Mutating a nanobody against an IDEAL domain protein

The target is an IDEAL domain-containing protein from Jeotgalibacillus: MLLMIKMMKPFYTLQEGNDLKLVFAYQYFSVVKGTEVYQFIPVESNEIRINLKTKQIENLTDIFVFQRGTRIFRIPLFQLLQISDLIDHLKSITTFYIQEAKTLAEAESFNEEIFHLEIQNLQRLIDKALSDGDREMFMLLTDKLKAEEAAH

The starting binder is a 124-residue nanobody: QVQLVESGGGLVQAGDSLRVSCAGSGFFFEADFAGWFRQAPGKEREFVASINLKGLAVYADSVRGRFTISRDNAESMMYLQMNSLKPEDTAVYYCAAQTLDDDDDEYYFEFNYWGQGTQVTVSS

Predicted starting complex, target first:
């Protein structure tokens, strides 16, 4: 590995559905070659575009430019991926967005399970009230069951 | 002087598989990057896949999951296994290689060595 990421913090991110755009600025993107630090300069590309569903990088041939004094190198993103630890940093950044989507889906599934359990319990209590001959409790519980089902 | 020679192109049906090869001479076994590009008629040459000296591969989105690049440094060979071929894959396929020079004050990451290409035609 010829390069190490020293710092990589998006200046801002933009997400539209499954499309994630990481936009970089000078201060927060740098690499180390040997003992020398090179700073990103946004003279060509300044973004990495990722599809969060496929986990694929969409702009592999975009050129990134790094500079240290009079030394400049231009590298396409796919080569930067191959000679640096960039993929590890990208995985770390994107894990947050992927986990957030998964957590929301899990919360929705859990809420549906709770609803079904509540309905089952109300049905059990209704059957008990009917067996006990408790007309007042039966009417209360059937009214509550109807309200819960309507509110869902 | 490095020379790259592709082979294995041909005419196949959609859904078929095909393996193209790139034979290198000279210092190809030391190339920091090797890769495949393709050019369809009337289009610009486009990136297909690349593999570094340590075997880390990167693929264009249009071929990921269908194509596999591999490299045999001892034999100075590179391969592209193309599965589930589509008419859109019809192109001249070029192998390419690059070495890095760490001592330059300015350098550009560009493929330095190119083959003459092999035709892949996928009929519907």
């Amino acid at each position: 590995m010829l390069l190490m990421i020293k710092m990589m913090k998006p200046f801002y991110t933009l997400q539209e559905g499954n499309d994630l755009k990481l936009v970089f600025a000078y201060q927060y993107f740098s690499v180390v070659k040997g003992t020398e630090v090179y700073q990103f300069i946004p003279v060509e590309s300044n973004e990495i575009r990722i599809n969060l569903k496929t986990k694929q990088i969409e702009n592999l041939t975009d050129i990134f430019v790094f500079q240290r004094g009079t030394r400049i190198f231009r590298i396409p993103l796919f080569q930067l991926l191959q000679i640096s630890d960039l993929i590890d940093h990208l995985k770390s950044i994107t894990t947050f967005y992927i986990q957030e989507a998964k957590t929301l889906a899990e919360a929705e599934s859990f809420n549906e399970e709770i609803f079904h359990l509540e309905i089952q319990n109300l049905q059990r209590l209704i059957d008990k009230a009917l067996s006990d001959g408790d007309r007042e409790m039966f009417m209360l519980l059937t009214d509550k069951l109807k309200a819960e089902e309507a509110a869902h | 002087q490095v020379q790259l020679v592709e082979s294995g192109g041909g005419l196949v049906q959609a859904g078929d598989s095909l393996r193209v090869s790139c034979a290198g001479s000279g210092f190809f076994f030391e190339a920091d990057f090797a890769g495949w590009f393709r050019q369809a008629p009337g289009k610009e040459r486009e990136f297909v896949a690349s593999i570094n000296l340590k075997g880390l591969a990167v693929y264009a989105d249009s071929v990921r999951g269908r194509f596999t690049i591999s490299r045999d440094n001892a034999e100075s060979m590179m391969y592209l296994q193309m599965n589930s071929l589509k008419p859109e894959d019809t192109a001249v396929y070029y192998c390419a290689a690059q070495t890095l020079d760490d001592d330059d004050d300015e350098y550009y990451f560009e493929f330095n060595y190119w083959g003459q290409g092999t035709q892949v035609t996928v009929s519907s």

The site includes a target strand running from R71 to P76, helical residues F78, Q79, Q82 and I83, and neighbors such as M1, K33 and L60. The binder's CDR3 loop lies along the strand, while CDR1 and CDR2 face the helix. Numbering is sequential along each chain, not by an antibody scheme. All structures and binding effects here are computed, and none is measured. Each trial is compared with the working design, the best so far.

1. Does Y107→I in CDR3 affect how the binder binds? It seems to: predicted binding improves. The tyrosine rests against target K33 and F73, and its backbone hydrogen-bonds to target I72. Isoleucine gives up K33, keeps the rest and adds a backbone bond to target R74. Its branched side chain favors an extended backbone, which may help it pair with the strand. The mutation is kept.

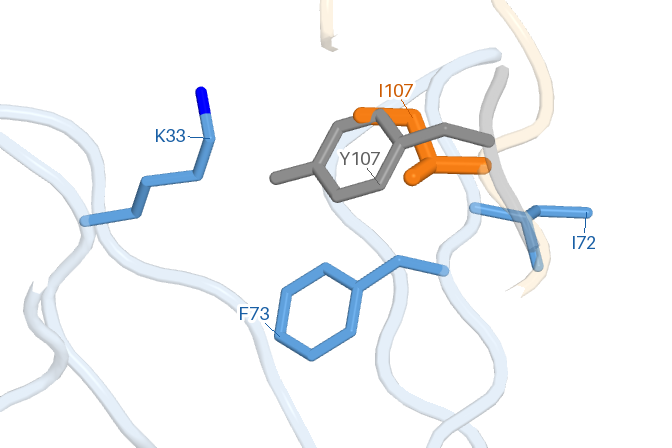
Y107→I beside target K33, I72 and F73, with the old side chain gray, the new one orange and target residues blue. These views use one predicted model apiece and draw its polar contacts as dashes; the text goes by what most predictions agree on, which may be fewer bonds.

2. With N52→D in CDR2 and D105→Y in CDR3, is binding better or worse? Much worse, by prediction, and the binder cannot be placed reliably. N52 normally hydrogen-bonds to the backbone of target Q82, and D105 pairs backbone to backbone with target I72. One mutation adds a charge and the other trades a charge for bulk, so either could be responsible.

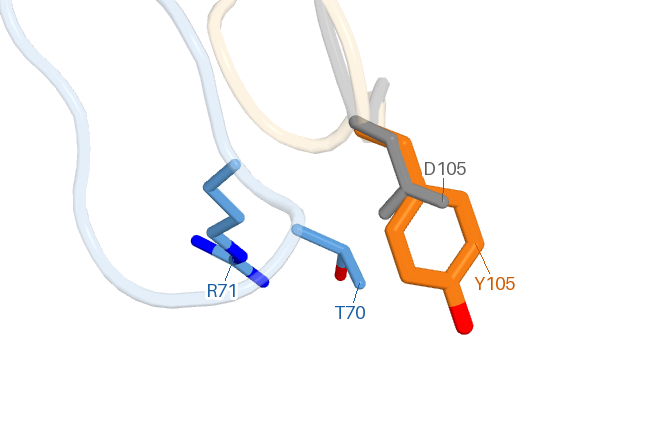
D105→Y with target T70 and R71.

3. Is the variant with L100→I and F111→Y, both in CDR3, worse than the working design? Yes, it is predicted to be far worse. Position 100 meets target M1 either way. F111 sits against target F78, whereas tyrosine only grazes F78 and Q79. Its hydroxyl may fit poorly in this nonpolar contact, though a double mutation cannot settle that.

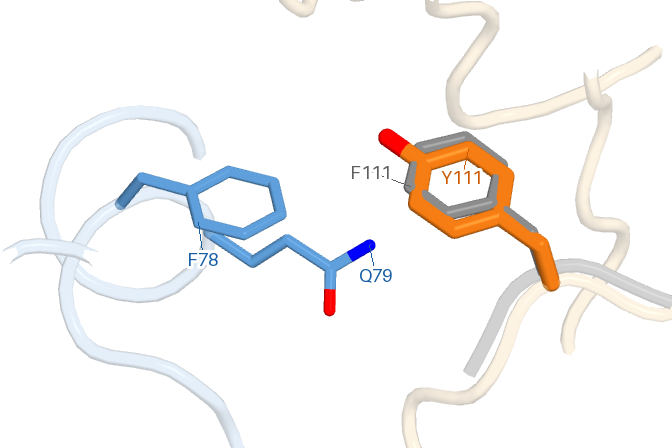
F111→Y with target F78 and Q79.

4. Does I51→V in CDR2 change binding? It doesn't appear to, in the prediction. Both side chains merely brush target Q82, so removing one carbon probably costs the interface little. The working design keeps I51.

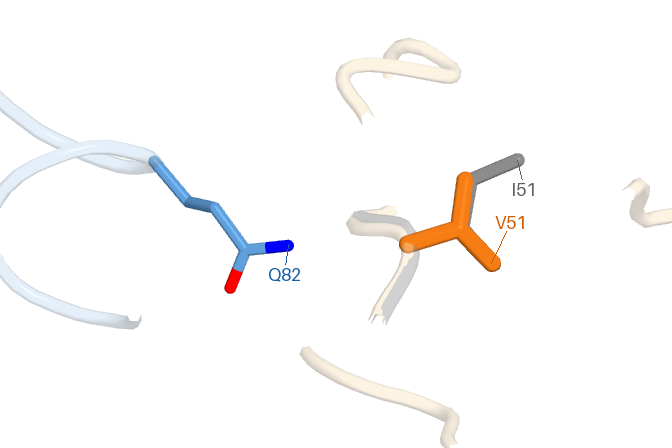
I51→V with target Q82.

5. Does F109→I in CDR3 make for a better or a worse binder? Worse: predicted binding drops sharply. The phenylalanine nestles among target M1, F73, R74, I75, Q79 and I83, with a backbone hydrogen bond to R74. Isoleucine retains only a faint contact with Q79, and the backbone bond from binder D105 to target I72 also goes. Being hydrophobic is apparently not enough, and the ring's size and shape seem to anchor the loop.

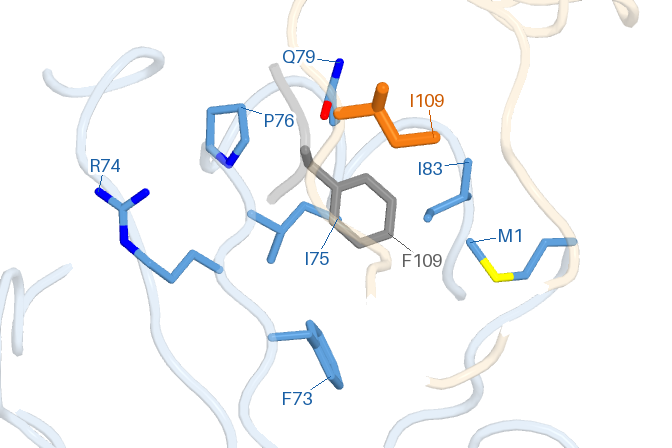
F109→I with target M1, F73, R74, I75, P76, Q79 and I83.

6. Is binding worse with L56→I in CDR2 plus Q98→L and E106→Y in CDR3? No, it is predicted to be better. Position 56 keeps its packing and backbone hydrogen bond with target Q82, while L98 gives up the glutamine's hydrogen bond to target Q79. Y106 lies against target I72 and R74, where glutamate only skimmed I72, and binder Y108 gains a hydrogen bond to R74. No single mutation can take the credit, and all three go forward.

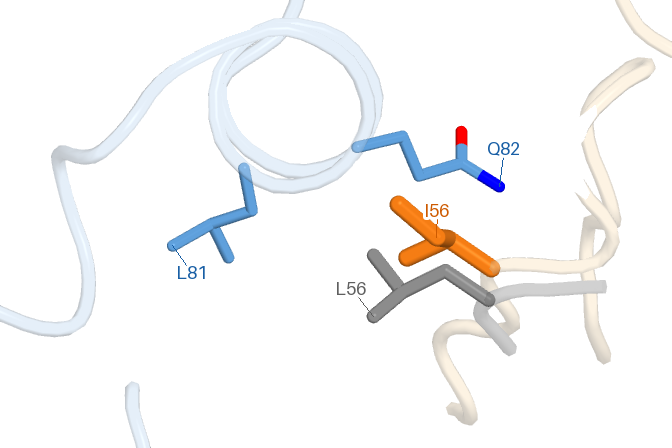
L56→I with target L81 and Q82.

7. Do F33→M in CDR1 and F111→Y in CDR3 affect binding? They seem to: predicted binding weakens greatly, and no dependable arrangement emerges. In the working design, F33 covers target Q79, Q82 and I83, and F111 meets target F78. Flexible methionine may be a poor substitute for a flat ring, but F111→Y was also part of the loss in trial 3, so the blame is unresolved.

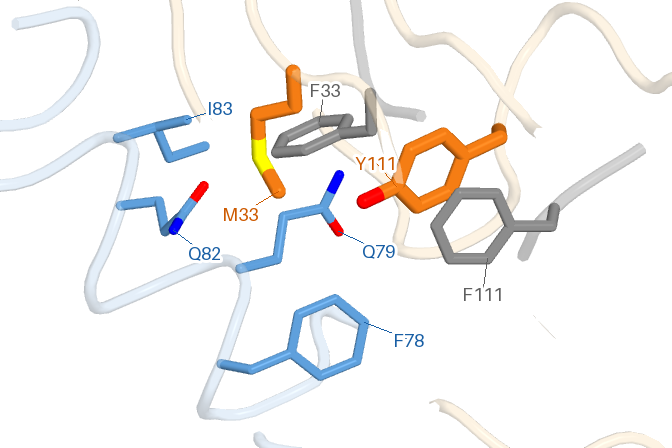
F33→M and F111→Y with target F78, Q79, Q82 and I83.

8. Do S50→T and V58→Q in CDR2, with D102→L in CDR3, help or hurt? They hurt badly in the prediction, leaving the binder's position uncertain. S50 touches target F78 and hydrogen-bonds to Q82 through both side chain and backbone. V58 fits against target L60, F78 and Q82, and D102 against target K33. Crowding at 50, polarity at 58 or the lost charge at 102 could each explain the result.

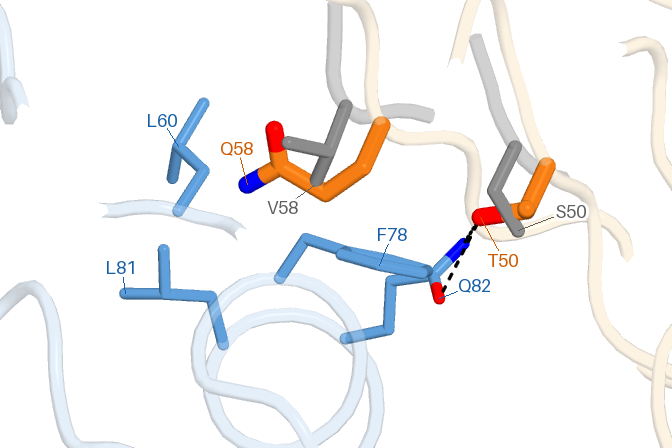
V58→Q and S50→T with target L60, F78, L81 and Q82.

9. Is L100→I on its own worse than the working design? No, the two are predicted to be comparable. Either residue now makes only glancing contact with target M1, and L100 stays. This points to F111→Y as the problem in trial 3, although the working design has changed since then.

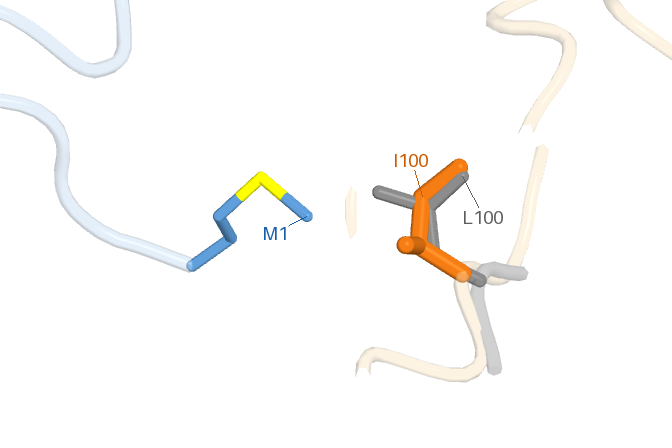
L100→I with target M1.

10. Does Y108→R in CDR3 alter binding? It doesn't appear to: the prediction is about the same. The tyrosine leans on target R74 and hydrogen-bonds to it, whereas arginine brings a like charge close by. Meanwhile binder E110 gains a salt bridge to R74, which may offset the repulsion. The mutation is not kept.

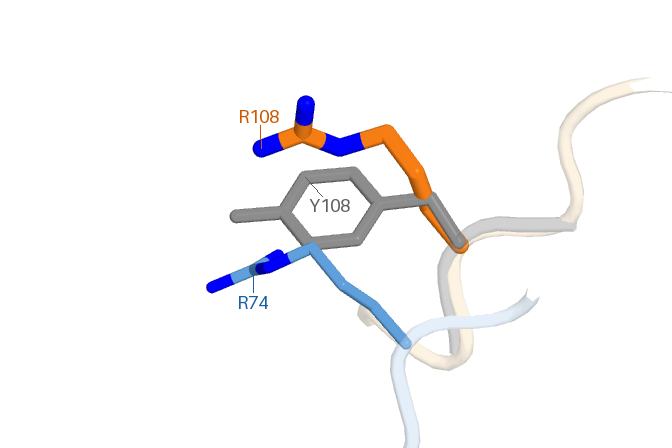
Y108→R with target R74.

11. Is the binder better or worse with L100→Y, D102→M and I107→Y, all in CDR3? Far worse, as modelled. Y100 has no lasting contact with the target, while M102 keeps target K33 and adds F73. Y107 retains the backbone bonds to target I72 and R74 but loses the isoleucine's packing with F73, and binder Y108 loses its hydrogen bond to R74. Undoing trial 1 plausibly contributes, but the three effects cannot be separated.

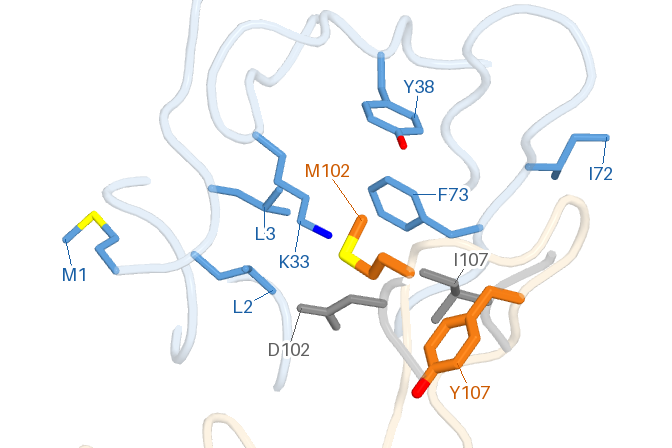
D102→M and I107→Y with target M1, L2, L3, K33, Y38, I72 and F73.

12. Is the F111→I variant a worse binder? Yes, much worse by prediction, with no trustworthy placement on the target. This single mutation removes the ring that meets target F78. Together with the tyrosine variants, it suggests that this spot needs a side chain both aromatic and nonpolar.

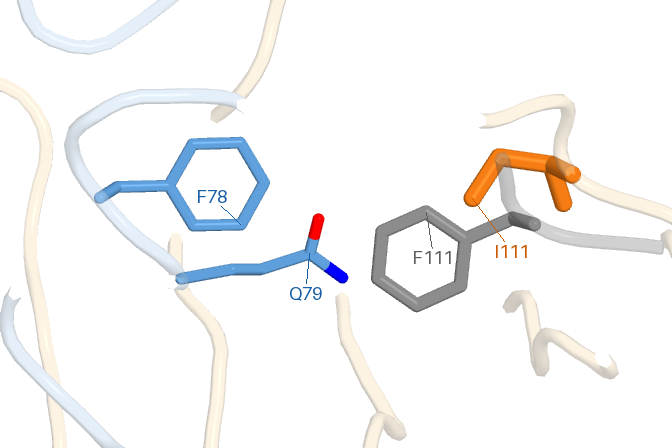
F111→I, laid onto the earlier design's pose, with target F78 and Q79.

13. Does N52→D alone affect binding? It seems to: predicted binding falls steeply. Asparagine lies against target Q82 and hydrogen-bonds to its backbone, while aspartate hardly reaches Q82 or I83. Binder Y106 and Y108 also lose interactions with target R74. Aspartate has a similar shape but lacks the amide's hydrogen-bond donor, a likely reason for the drop. This mutation could by itself account for trial 2.

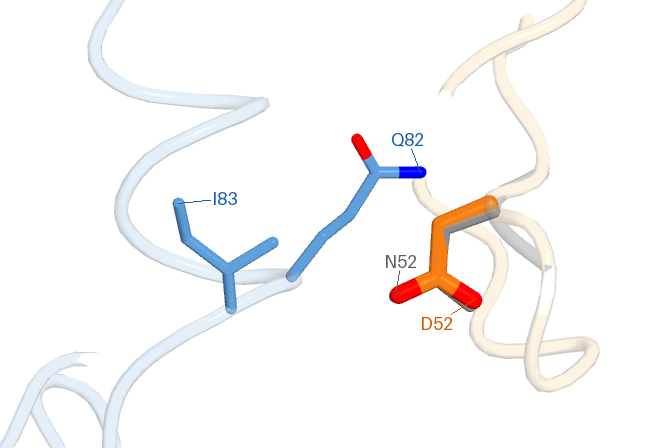
N52→D with target Q82 and I83.

14. With Y106→E, which restores the starting residue, does the binder hold the target more tightly or less? Neither, since the prediction is about level. Packing against target I72 and R74 shrinks to a light touch on I72, and binder Y108 loses its hydrogen bond to R74. Those contacts seem dispensable, so the gain in trial 6 more likely involves L56→I, Q98→L or both, though their contacts do not show why. Y106 stays.

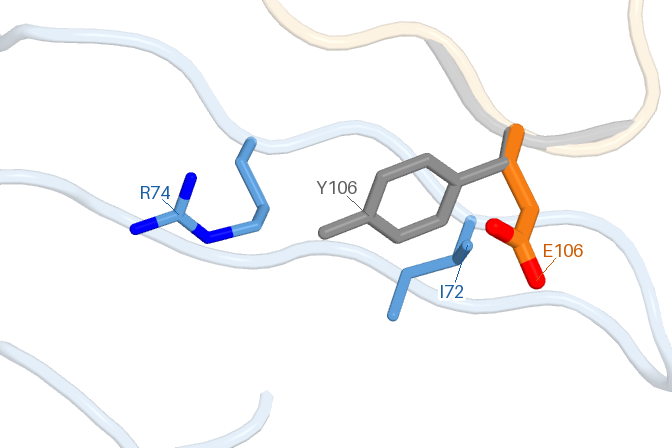
Y106→E with target I72 and R74.

15. Is the variant with D102→E and Y108→D in CDR3 worse? No, predicted binding is better. D102 simply rests against target K33, whereas the longer glutamate reaches target M1, hydrogen-bonds to its backbone and uses its own backbone to bond with K33. D108 replaces the tyrosine's contacts with a salt bridge to target R74. Binder E110 also bridges to R74 and meets target I63, and binder F109 gains a backbone bond to target Q79. Added reach and complementary charge may both help, and the pair is kept.

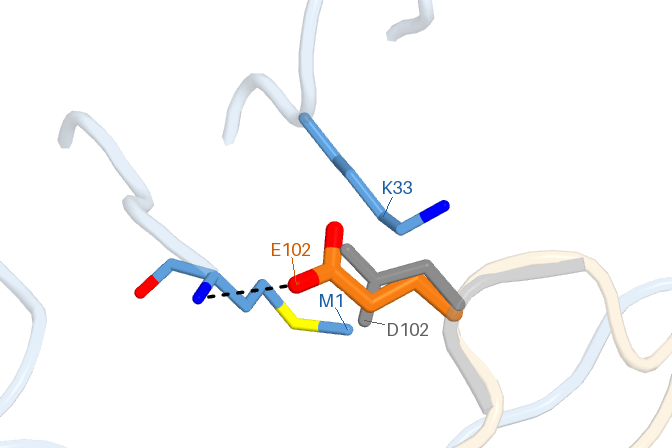
D102→E with target M1 and K33.

16. Do S50→D in CDR2, with Y106→S and F111→Y in CDR3, affect binding? They seem to: predicted binding weakens greatly. D50 still touches target F78 and hydrogen-bonds to Q82, but loses the backbone bond to Q82. S106 only brushes target I72, while Y111 still meets F78. The new links from binder E102, F109 and E110 to target K33, Q79 and I63, respectively, disappear. Since position 106 tolerated losing its ring, suspicion falls on the other two mutations, and none is kept.

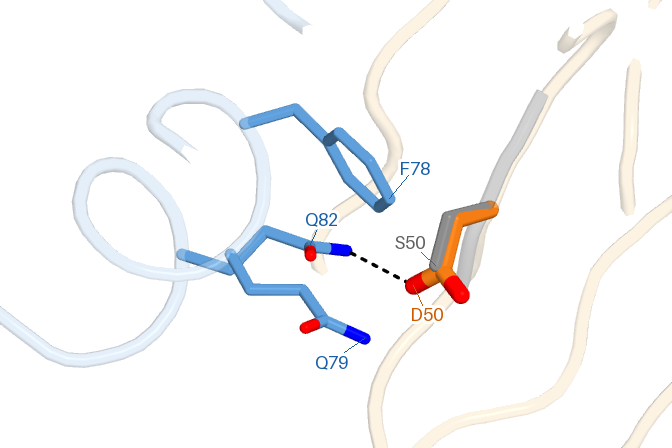
S50→D with target F78, Q79 and Q82.

The best design is the one from trial 15, carrying L56→I, Q98→L, D102→E, E106→Y, Y107→I and Y108→D. It is predicted to bind far better than the start, with a confidently modelled interface.

Its sequence is: QVQLVESGGGLVQAGDSLRVSCAGSGFFFEADFAGWFRQAPGKEREFVASINLKGIAVYADSVRGRFTISRDNAESMMYLQMNSLKPEDTAVYYCAALTLDEDDDYIDFEFNYWGQGTQVTVSS

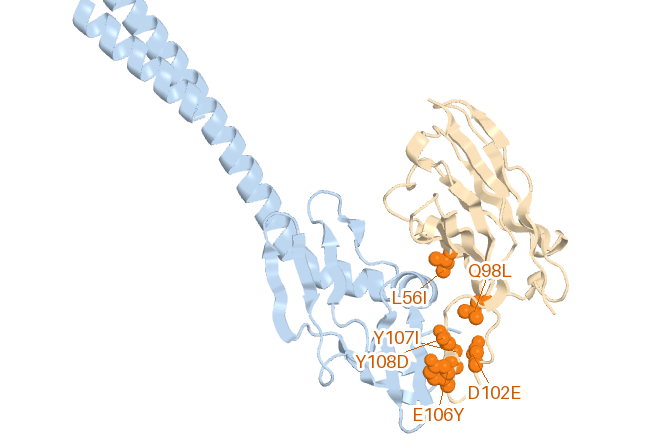
The final complex, with the target pale blue, the binder pale orange and side chains that differ from the start as orange spheres.

So what does this target want? The predictions favor phenylalanine at binder 109, between the target's strand and helix, phenylalanine at 111 against target F78, and asparagine at 52 against target Q82. They favor isoleucine over tyrosine at 107, where CDR3 pairs with the target backbone. Acidic residues are favored as a pair, at 102 near target M1 and K33 and at 108 beside target R74, although 108 also tolerates arginine.

Binder F33, the small polar S50 and the nonpolar V58 also meet the helix and are best retained, with the caveat that they changed only in combinations. Positions 51, 100 and 106 accept the single substitutions tried. The predictions argue against isoleucine at 109 or 111, aspartate at 52 and, less directly, tyrosine at 111.